Q: The target is UPF0102 protein QS721_08475, from Endozoicomonadaceae.

Target sequence: MPWTLRKINHQGEKAEKSALQYLKKQGLKFLSKNFACTYGELDLIMLDSDTLTFIEVRFRSKSRFGSPAESITQSKMKKIRMAANIFLQHNSQHKRRFCRFDAVTITHDDDSNQNRLQWTKGAF

Starting minibinder: SDDIVTFHLPSGITVQMTLDEFARFARVSPAEIRRAAGTDRGTEIYERAVEQNPAFTRELARRERAQ

Here is the predicted structure of the unmutated complex.
Amino acid sequence: MPWTLRKINHQGEKAEKSALQYLKKQGLKFLSKNFACTYGELDLIMLDSDTLTFIEVRFRSKSRFGSPAESITQSKMKKIRMAANIFLQHNSQHKRRFCRFDAVTITHDDDSNQNRLQWTKGAF
Amino acid sequence: SDDIVTFHLPSGITVQMTLDEFARFARVSPAEIRRAAGTDRGTEIYERAVEQNPAFTRELARRERAQ
């Protein structure tokens, strides 16, 4: 099947923008977003100094309070790593950098109408 | 529509456009694209657009390079 169709995820887009703004304020340099290949997708790609950092962005509503903190599945980690390899094949200027895989989780608290951001370096 | 169409290119790169953009390049309605998703008709729509609309192929290549 040469193409697929899916509905746009507005909450995910807002979470991604918030994560990007936050990480820029922490000093990371933006390289790319929403890189996609057959094997998987990369939400944000940034430089933390000389370290090439692939950041997975997650959005959660506090209404799901009490759920275990969901870790990124092994299947998802594999897809992210495969996509990172494809990115490096097409961006050889970065091939010799140390790589890191981070997560940013944005949790919306309906009671306070505020978001909380948690950045986990080396999350997988 | 803001719905997203993802094309799987031979390079292993994927590229995206909106449903409305694909419908315009393929010269079929967005509703027909939705009905065709996941079917042989969807493959036919894509292959015909590649064969008959050079602007579509150029746009896919442009988006591939932008990655």

All structures here are computed, not measured, as is every verdict on whether binding rises, falls or holds.

What do the binder mutations Asp3Tyr and Ile13Leu do in the first round?

A: They are expected to enhance affinity, and this design becomes the template. The starting binder cannot be placed reliably. Now Tyr3, on its first strand, lies against the target's Leu5, Arg6 and Lys7, while Leu13, on its second, meets Phe35 and His90. Both plausibly supply useful nonpolar surface, though their effects cannot be separated.

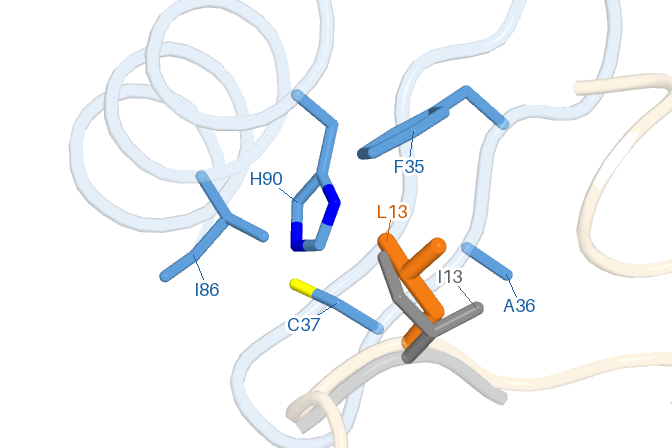
Ile13Leu near the target's Phe35 and His90, with the old side chain gray, the new one orange and target residues blue. The close-ups each come from a single predicted structure, whose polar contacts are dashed; the description keeps to bonds found in a majority of the models.

Q: What about Ile4Leu, Phe7Val, His8Val and Thr14Leu, all on those strands?

A: This design is predicted to bind far better and becomes the template. Positions 4, 8 and 14 keep their backbone hydrogen bonds to the target's Arg6, Pro2 and Ala36. Leu4 retains side-chain contact with Ile8 but not Arg6, Val7 only grazes Trp3, and Val8 trades Trp3 for Pro2. Leu14 covers Ala36 and Cys37 without threonine's extra hydrogen bonds. Nonpolar groups may suit these spots, but no single mutation can take the credit.

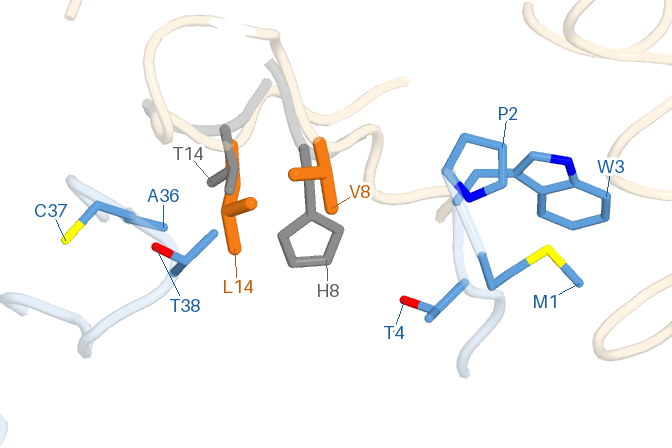
Thr14Leu and His8Val beside the target's Pro2, Trp3, Ala36 and Cys37.

Q: And Leu4Ile, Val7Phe, Leu13Arg and Leu14Thr?

A: Predicted binding is much worse. Three of these are reversions: Ile4 contacts what leucine did, Phe7 returns to the target's Trp3, and Thr14 adds a hydrogen bond to Ala36. Arg13 keeps His90 but loses Phe35, perhaps because a charged group suits that patch poorly. The binder's Gly12 also loses its backbone bond to the target's Thr38.

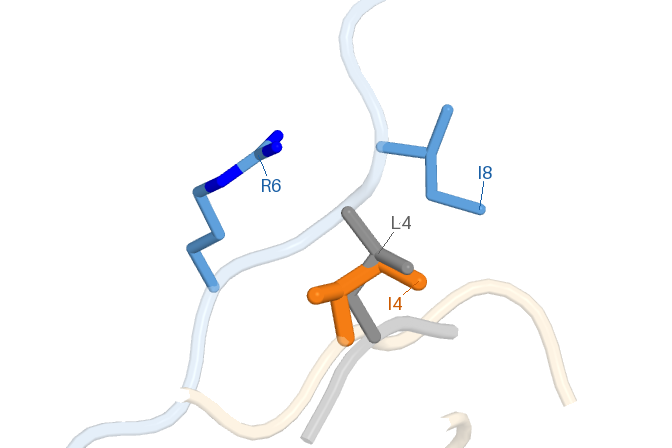
Leu4Ile beside the target's Arg6 and Ile8.

Q: How do Leu4Ile, Val8Tyr, Leu13Ser and Leu14Thr fare?

A: They are expected to reduce affinity. Ile4 adds contact with the target's Arg6, and Tyr8 reaches beyond Pro2 to Trp3, Thr4 and Asn34 through Ala36. The second strand shifts, however: Ser13 and Thr14 leave their usual partners and hydrogen-bond to the target's Leu31, Ser32 and Lys33. Serine may be too small and polar to anchor the strand at Phe35.

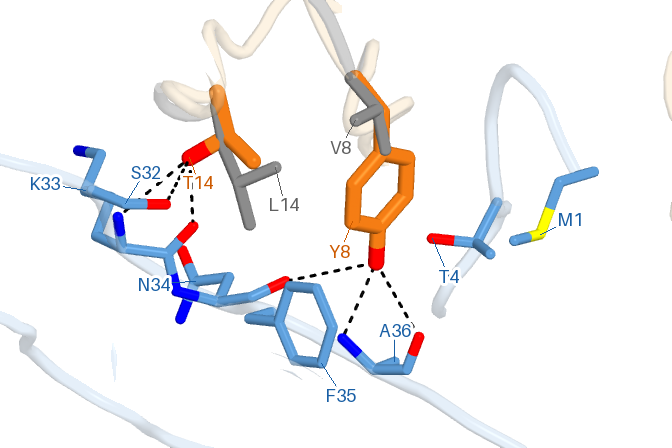
Val8Tyr and Leu14Thr near the target's Thr4 and Ser32 through Ala36, with the old binder laid onto the new pose.

Q: Suppose we try Ile33Glu, in the binder's second helix, with Gln67Glu at its tail?

A: The design is predicted to bind far worse, with no dependable placement. In the template, Ile33 rests against the target's Trp3, while Gln67 touches Phe35 and hydrogen-bonds to the Ala36 backbone. Charge beside either aromatic ring could be costly, and glutamate lacks glutamine's side-chain hydrogen-bond donor.

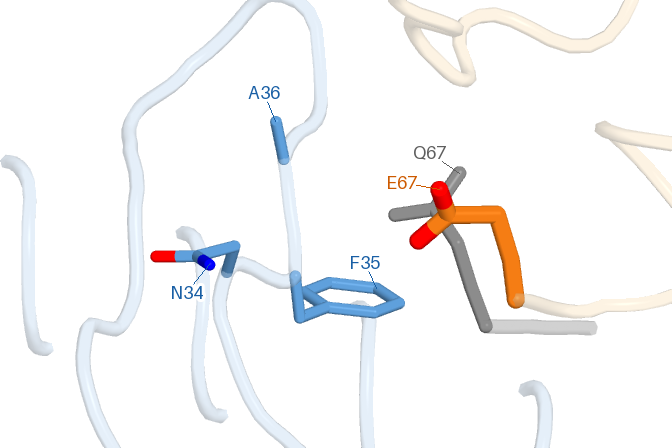
Gln67Glu with the target's Asn34, Phe35 and Ala36.

Q: What happens with Asp2Gln, near the binder's start, plus Val5Phe, Thr6Ser and Gln16Trp on the strands?

A: A large reduction in affinity is expected. Gln2 adds contact with the target's Ile8, Phe5 stays against Trp3, and Ser6 gains a hydrogen bond to Thr4. Trp16 merely brushes Asn34, as glutamine did Arg6. The binder's Tyr3 and Ala37 both lose the target's Leu5, so the added bulk may disturb the fit there.

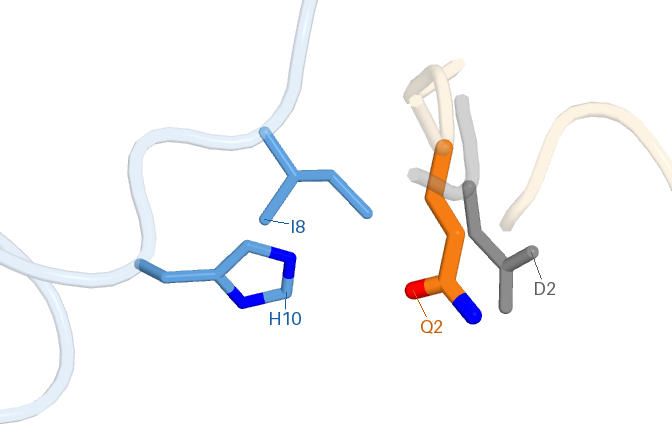
Asp2Gln near the target's Ile8 and His10.

Q: And Val8Leu with Gly12Asp, on the second strand?

A: Predicted affinity is about unchanged, so the template stays. Leu8 moves its side-chain contact from the target's Pro2 to Thr38, which Asp12 now also touches. Both keep their backbone hydrogen bonds, which may explain the tolerance.

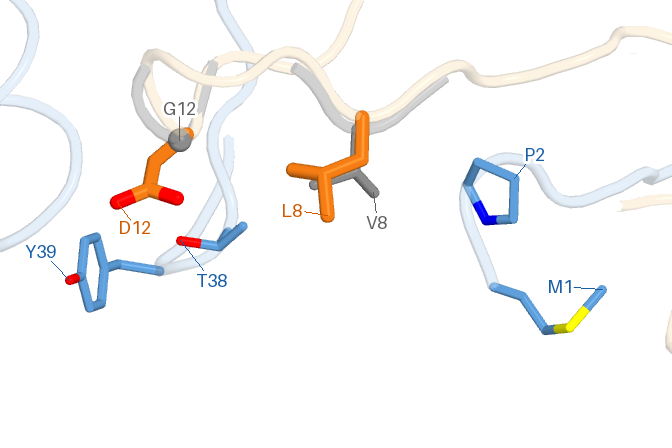
Val8Leu and Gly12Asp near the target's Pro2 and Thr38.

Q: What do Leu4Ile and Leu14Thr do by themselves?

A: They are expected to reduce affinity sharply. Ile4 keeps the target's Ile8 and adds side-chain contact with Arg6, while Thr14 keeps Ala36 and Cys37 and adds a hydrogen bond. These contacts do not explain the drop. Both new side chains branch next to the backbone, which might hinder a close fit.

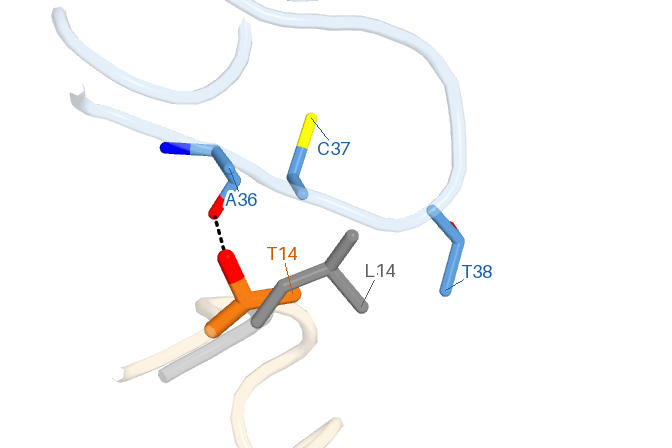
Leu14Thr beside the target's Ala36, Cys37 and Thr38.

Q: How about Leu4Ile and Val8Phe, with Arg34Ile and Thr43Val in the second and third helices?

A: This binder is predicted to bind worse. Ile4 again adds the target's Arg6, and Phe8 spreads from Pro2 over Trp3 and Thr4. Ile34 meets Leu5 as arginine did, and Val43 trades Pro2 for Met1. No cause is evident in the contacts, though Ile4 is a recurring suspect.

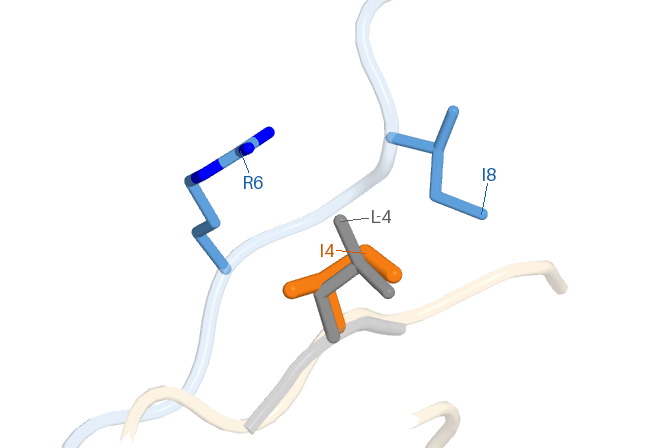
Leu4Ile with the target's Arg6 and Ile8.

Q: And Leu4Ile, Val8Tyr, Leu13Arg and Arg34Ile?

A: The prediction is for much worse binding. Ile4 and Ile34 keep their predecessors' partners, and Tyr8 spreads out, hydrogen-bonding to the target's Thr4. Arg13 again loses Phe35, while the binder's Gly12 and Leu14 lose their backbone bonds to Thr38 and Ala36. Extra contact at position 8 apparently cannot offset a loosened second strand.

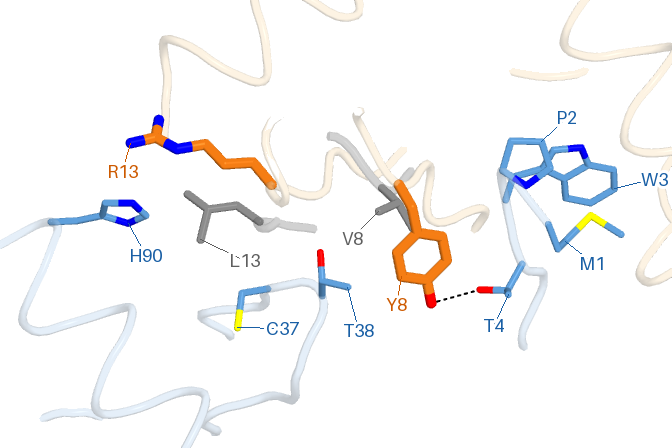
Val8Tyr and Leu13Arg near the target's Pro2, Trp3, Thr4, Thr38 and His90.

Q: What comes of Gly42Arg, in the third helix, with Gln67Arg?

A: They are expected to reduce affinity. Arg42 keeps glycine's backbone bond to the target's Trp3 and adds contacts from Met1 through Trp3. But the binder's Ala37 and Tyr46 lose Trp3, suggesting that arginine crowds the space around it. Arg67 stays by Phe35 and switches its hydrogen bond from Ala36 to Asn34.

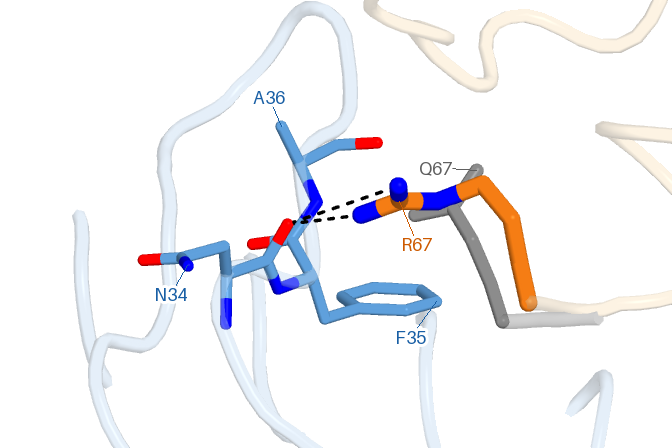
Gln67Arg beside the target's Asn34, Phe35 and Ala36.

Q: What about Asp2Glu and Tyr3Trp?

A: Predicted binding holds about level, and neither is kept. Glu2 retains the backbone bond to the target's Ile8 and adds side-chain contact. Trp3 of the binder covers the target's Leu5 and Lys7, like tyrosine, plus Arg6. Either ring seems able to lie along their hydrocarbon portions.

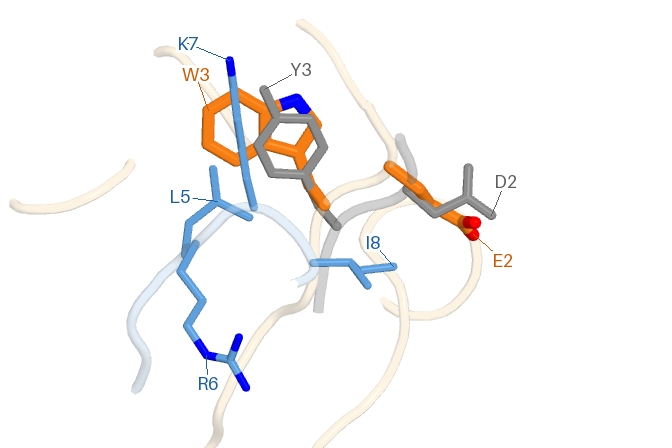
Tyr3Trp and Asp2Glu along the target's Leu5 through Ile8.

Q: And Tyr3Phe, Val5Leu and Gln16Arg, with Leu19Glu in the first helix?

A: Affinity is expected to stay much the same, leaving the template in place. Phe3 keeps the target's Leu5 and Lys7, so tyrosine's hydroxyl looks dispensable. The binder's Leu5 keeps Trp3 and reaches the target's Leu5, which Glu19 only skims, as leucine did. Arg16 gains a salt bridge to Glu41 and a hydrogen bond to Asn34, while the binder's Leu4 loses Ile8. Gains and losses may cancel.

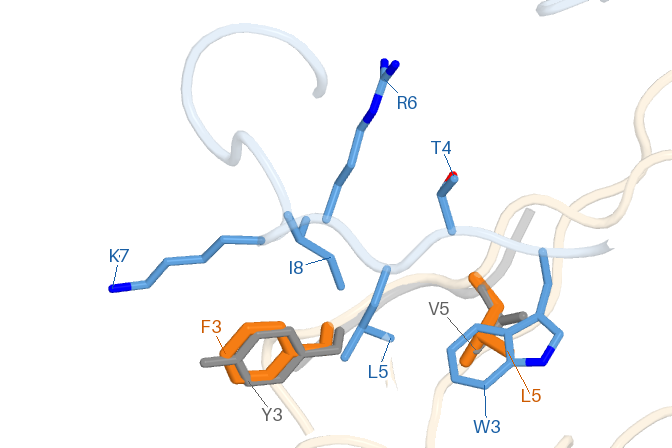
Tyr3Phe and Val5Leu along the target's Trp3 through Ile8.

Q: How do Leu13Tyr and Thr43Tyr fare?

A: Far worse binding is predicted, and the binder's position becomes uncertain. The template's Leu13 fits against the target's Phe35 and His90, and its Thr43 against Pro2. Tyrosine may be too large for either site or both.

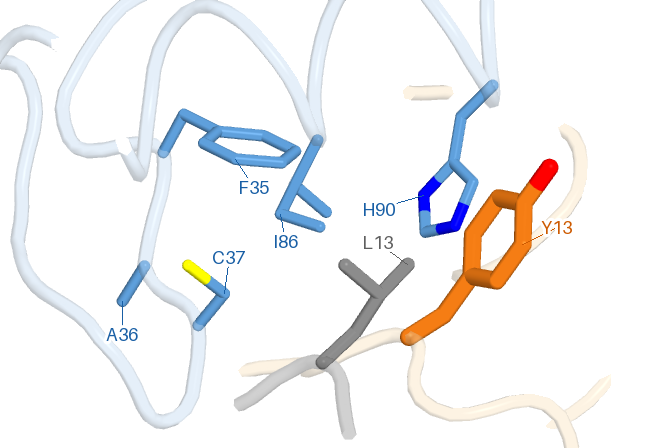
Leu13Tyr with the target's Phe35, Ile86 and His90.

Q: What about Leu14Ala with Thr43Val?

A: This pair is expected to enhance affinity and gives the new template. Ala14 preserves the backbone bond to the target's Ala36 and the contacts with Ala36 and Cys37, so a methyl group seems sufficient. Val43 swaps Pro2 for the nonpolar Met1. The binder's Gln16 now reaches Ala36, its Leu4 shifts from Ile8 to Arg6, and its Val8 from Pro2 to Thr38. Either mutation could drive the gain.

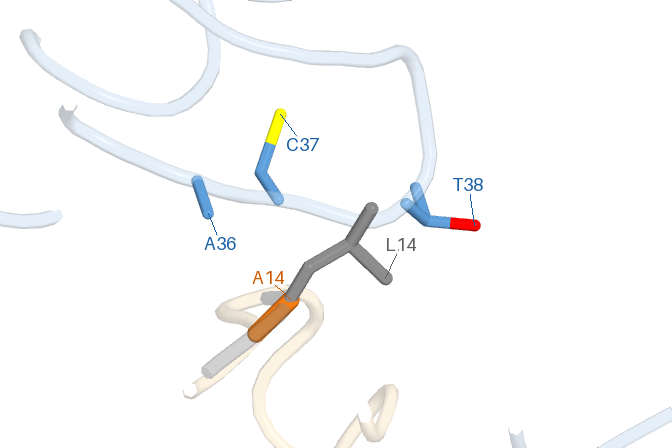
Leu14Ala beside the target's Ala36, Cys37 and Thr38.

Q: And Leu4Ile with Ala14Thr?

A: The result is predicted to bind much worse. Ile4 turns its side chain from the target's Arg6 to Ile8. Thr14 adds a hydrogen bond to Ala36, but the binder's Gln16 loses both Ala36 and its hydrogen bond to Glu41. Branching near the backbone may again be the trouble, though neither mutation is ever tested alone.

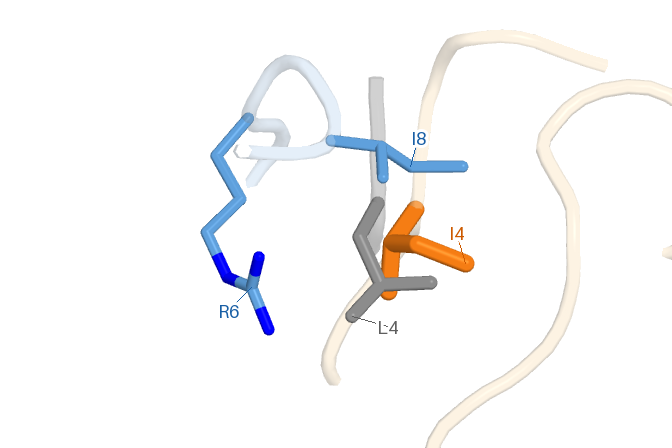
Leu4Ile near the target's Arg6 and Ile8.

Q: Which design is best overall?

A: The template from the Leu14Ala and Thr43Val round, which has a confidently modelled interface and is predicted to bind far better than the start. It carries Asp3Tyr, Ile4Leu, Phe7Val, His8Val, Ile13Leu, Thr14Ala and Thr43Val.

Final sequence: SDYLVTVVLPSGLAVQMTLDEFARFARVSPAEIRRAAGTDRGVEIYERAVEQNPAFTRELARRERAQ

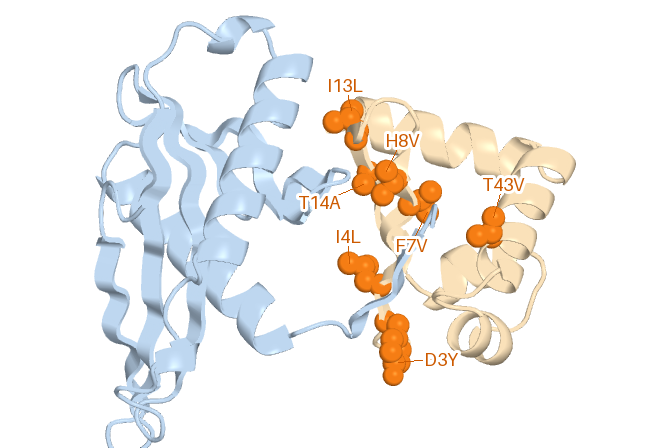
The final complex, with the target pale blue, the binder pale orange and side chains that differ from the start as orange spheres.

Q: What does this target want from a binder?

A: The predictions favor two strands held by backbone hydrogen bonds. Binder positions 2, 4, 6 and 8 pair with the target's Ile8, Arg6, Thr4 and Pro2, and positions 12 and 14 with Thr38 and Ala36.

They favor an aromatic ring at binder position 3, leucine at 4, valine or leucine at 8, leucine at 13 against the target's Phe35 and His90, and alanine or leucine at 14. The binder's Val5, Phe22, Ile33, Ala37 and Tyr46 give the target's Trp3 largely nonpolar surroundings, with Gly42 leaving room and Val43 meeting Met1.

The clearest thing to avoid is Ile4 together with Thr14. Polar or bulky residues at 13, aromatics at 8, charge at 33 or 67, and large side chains at 42 or 43 also look unfavorable, though each appears only alongside other mutations. Extra contacts help little in these predictions when the strand pairing or the fit around the target's Trp3 slips.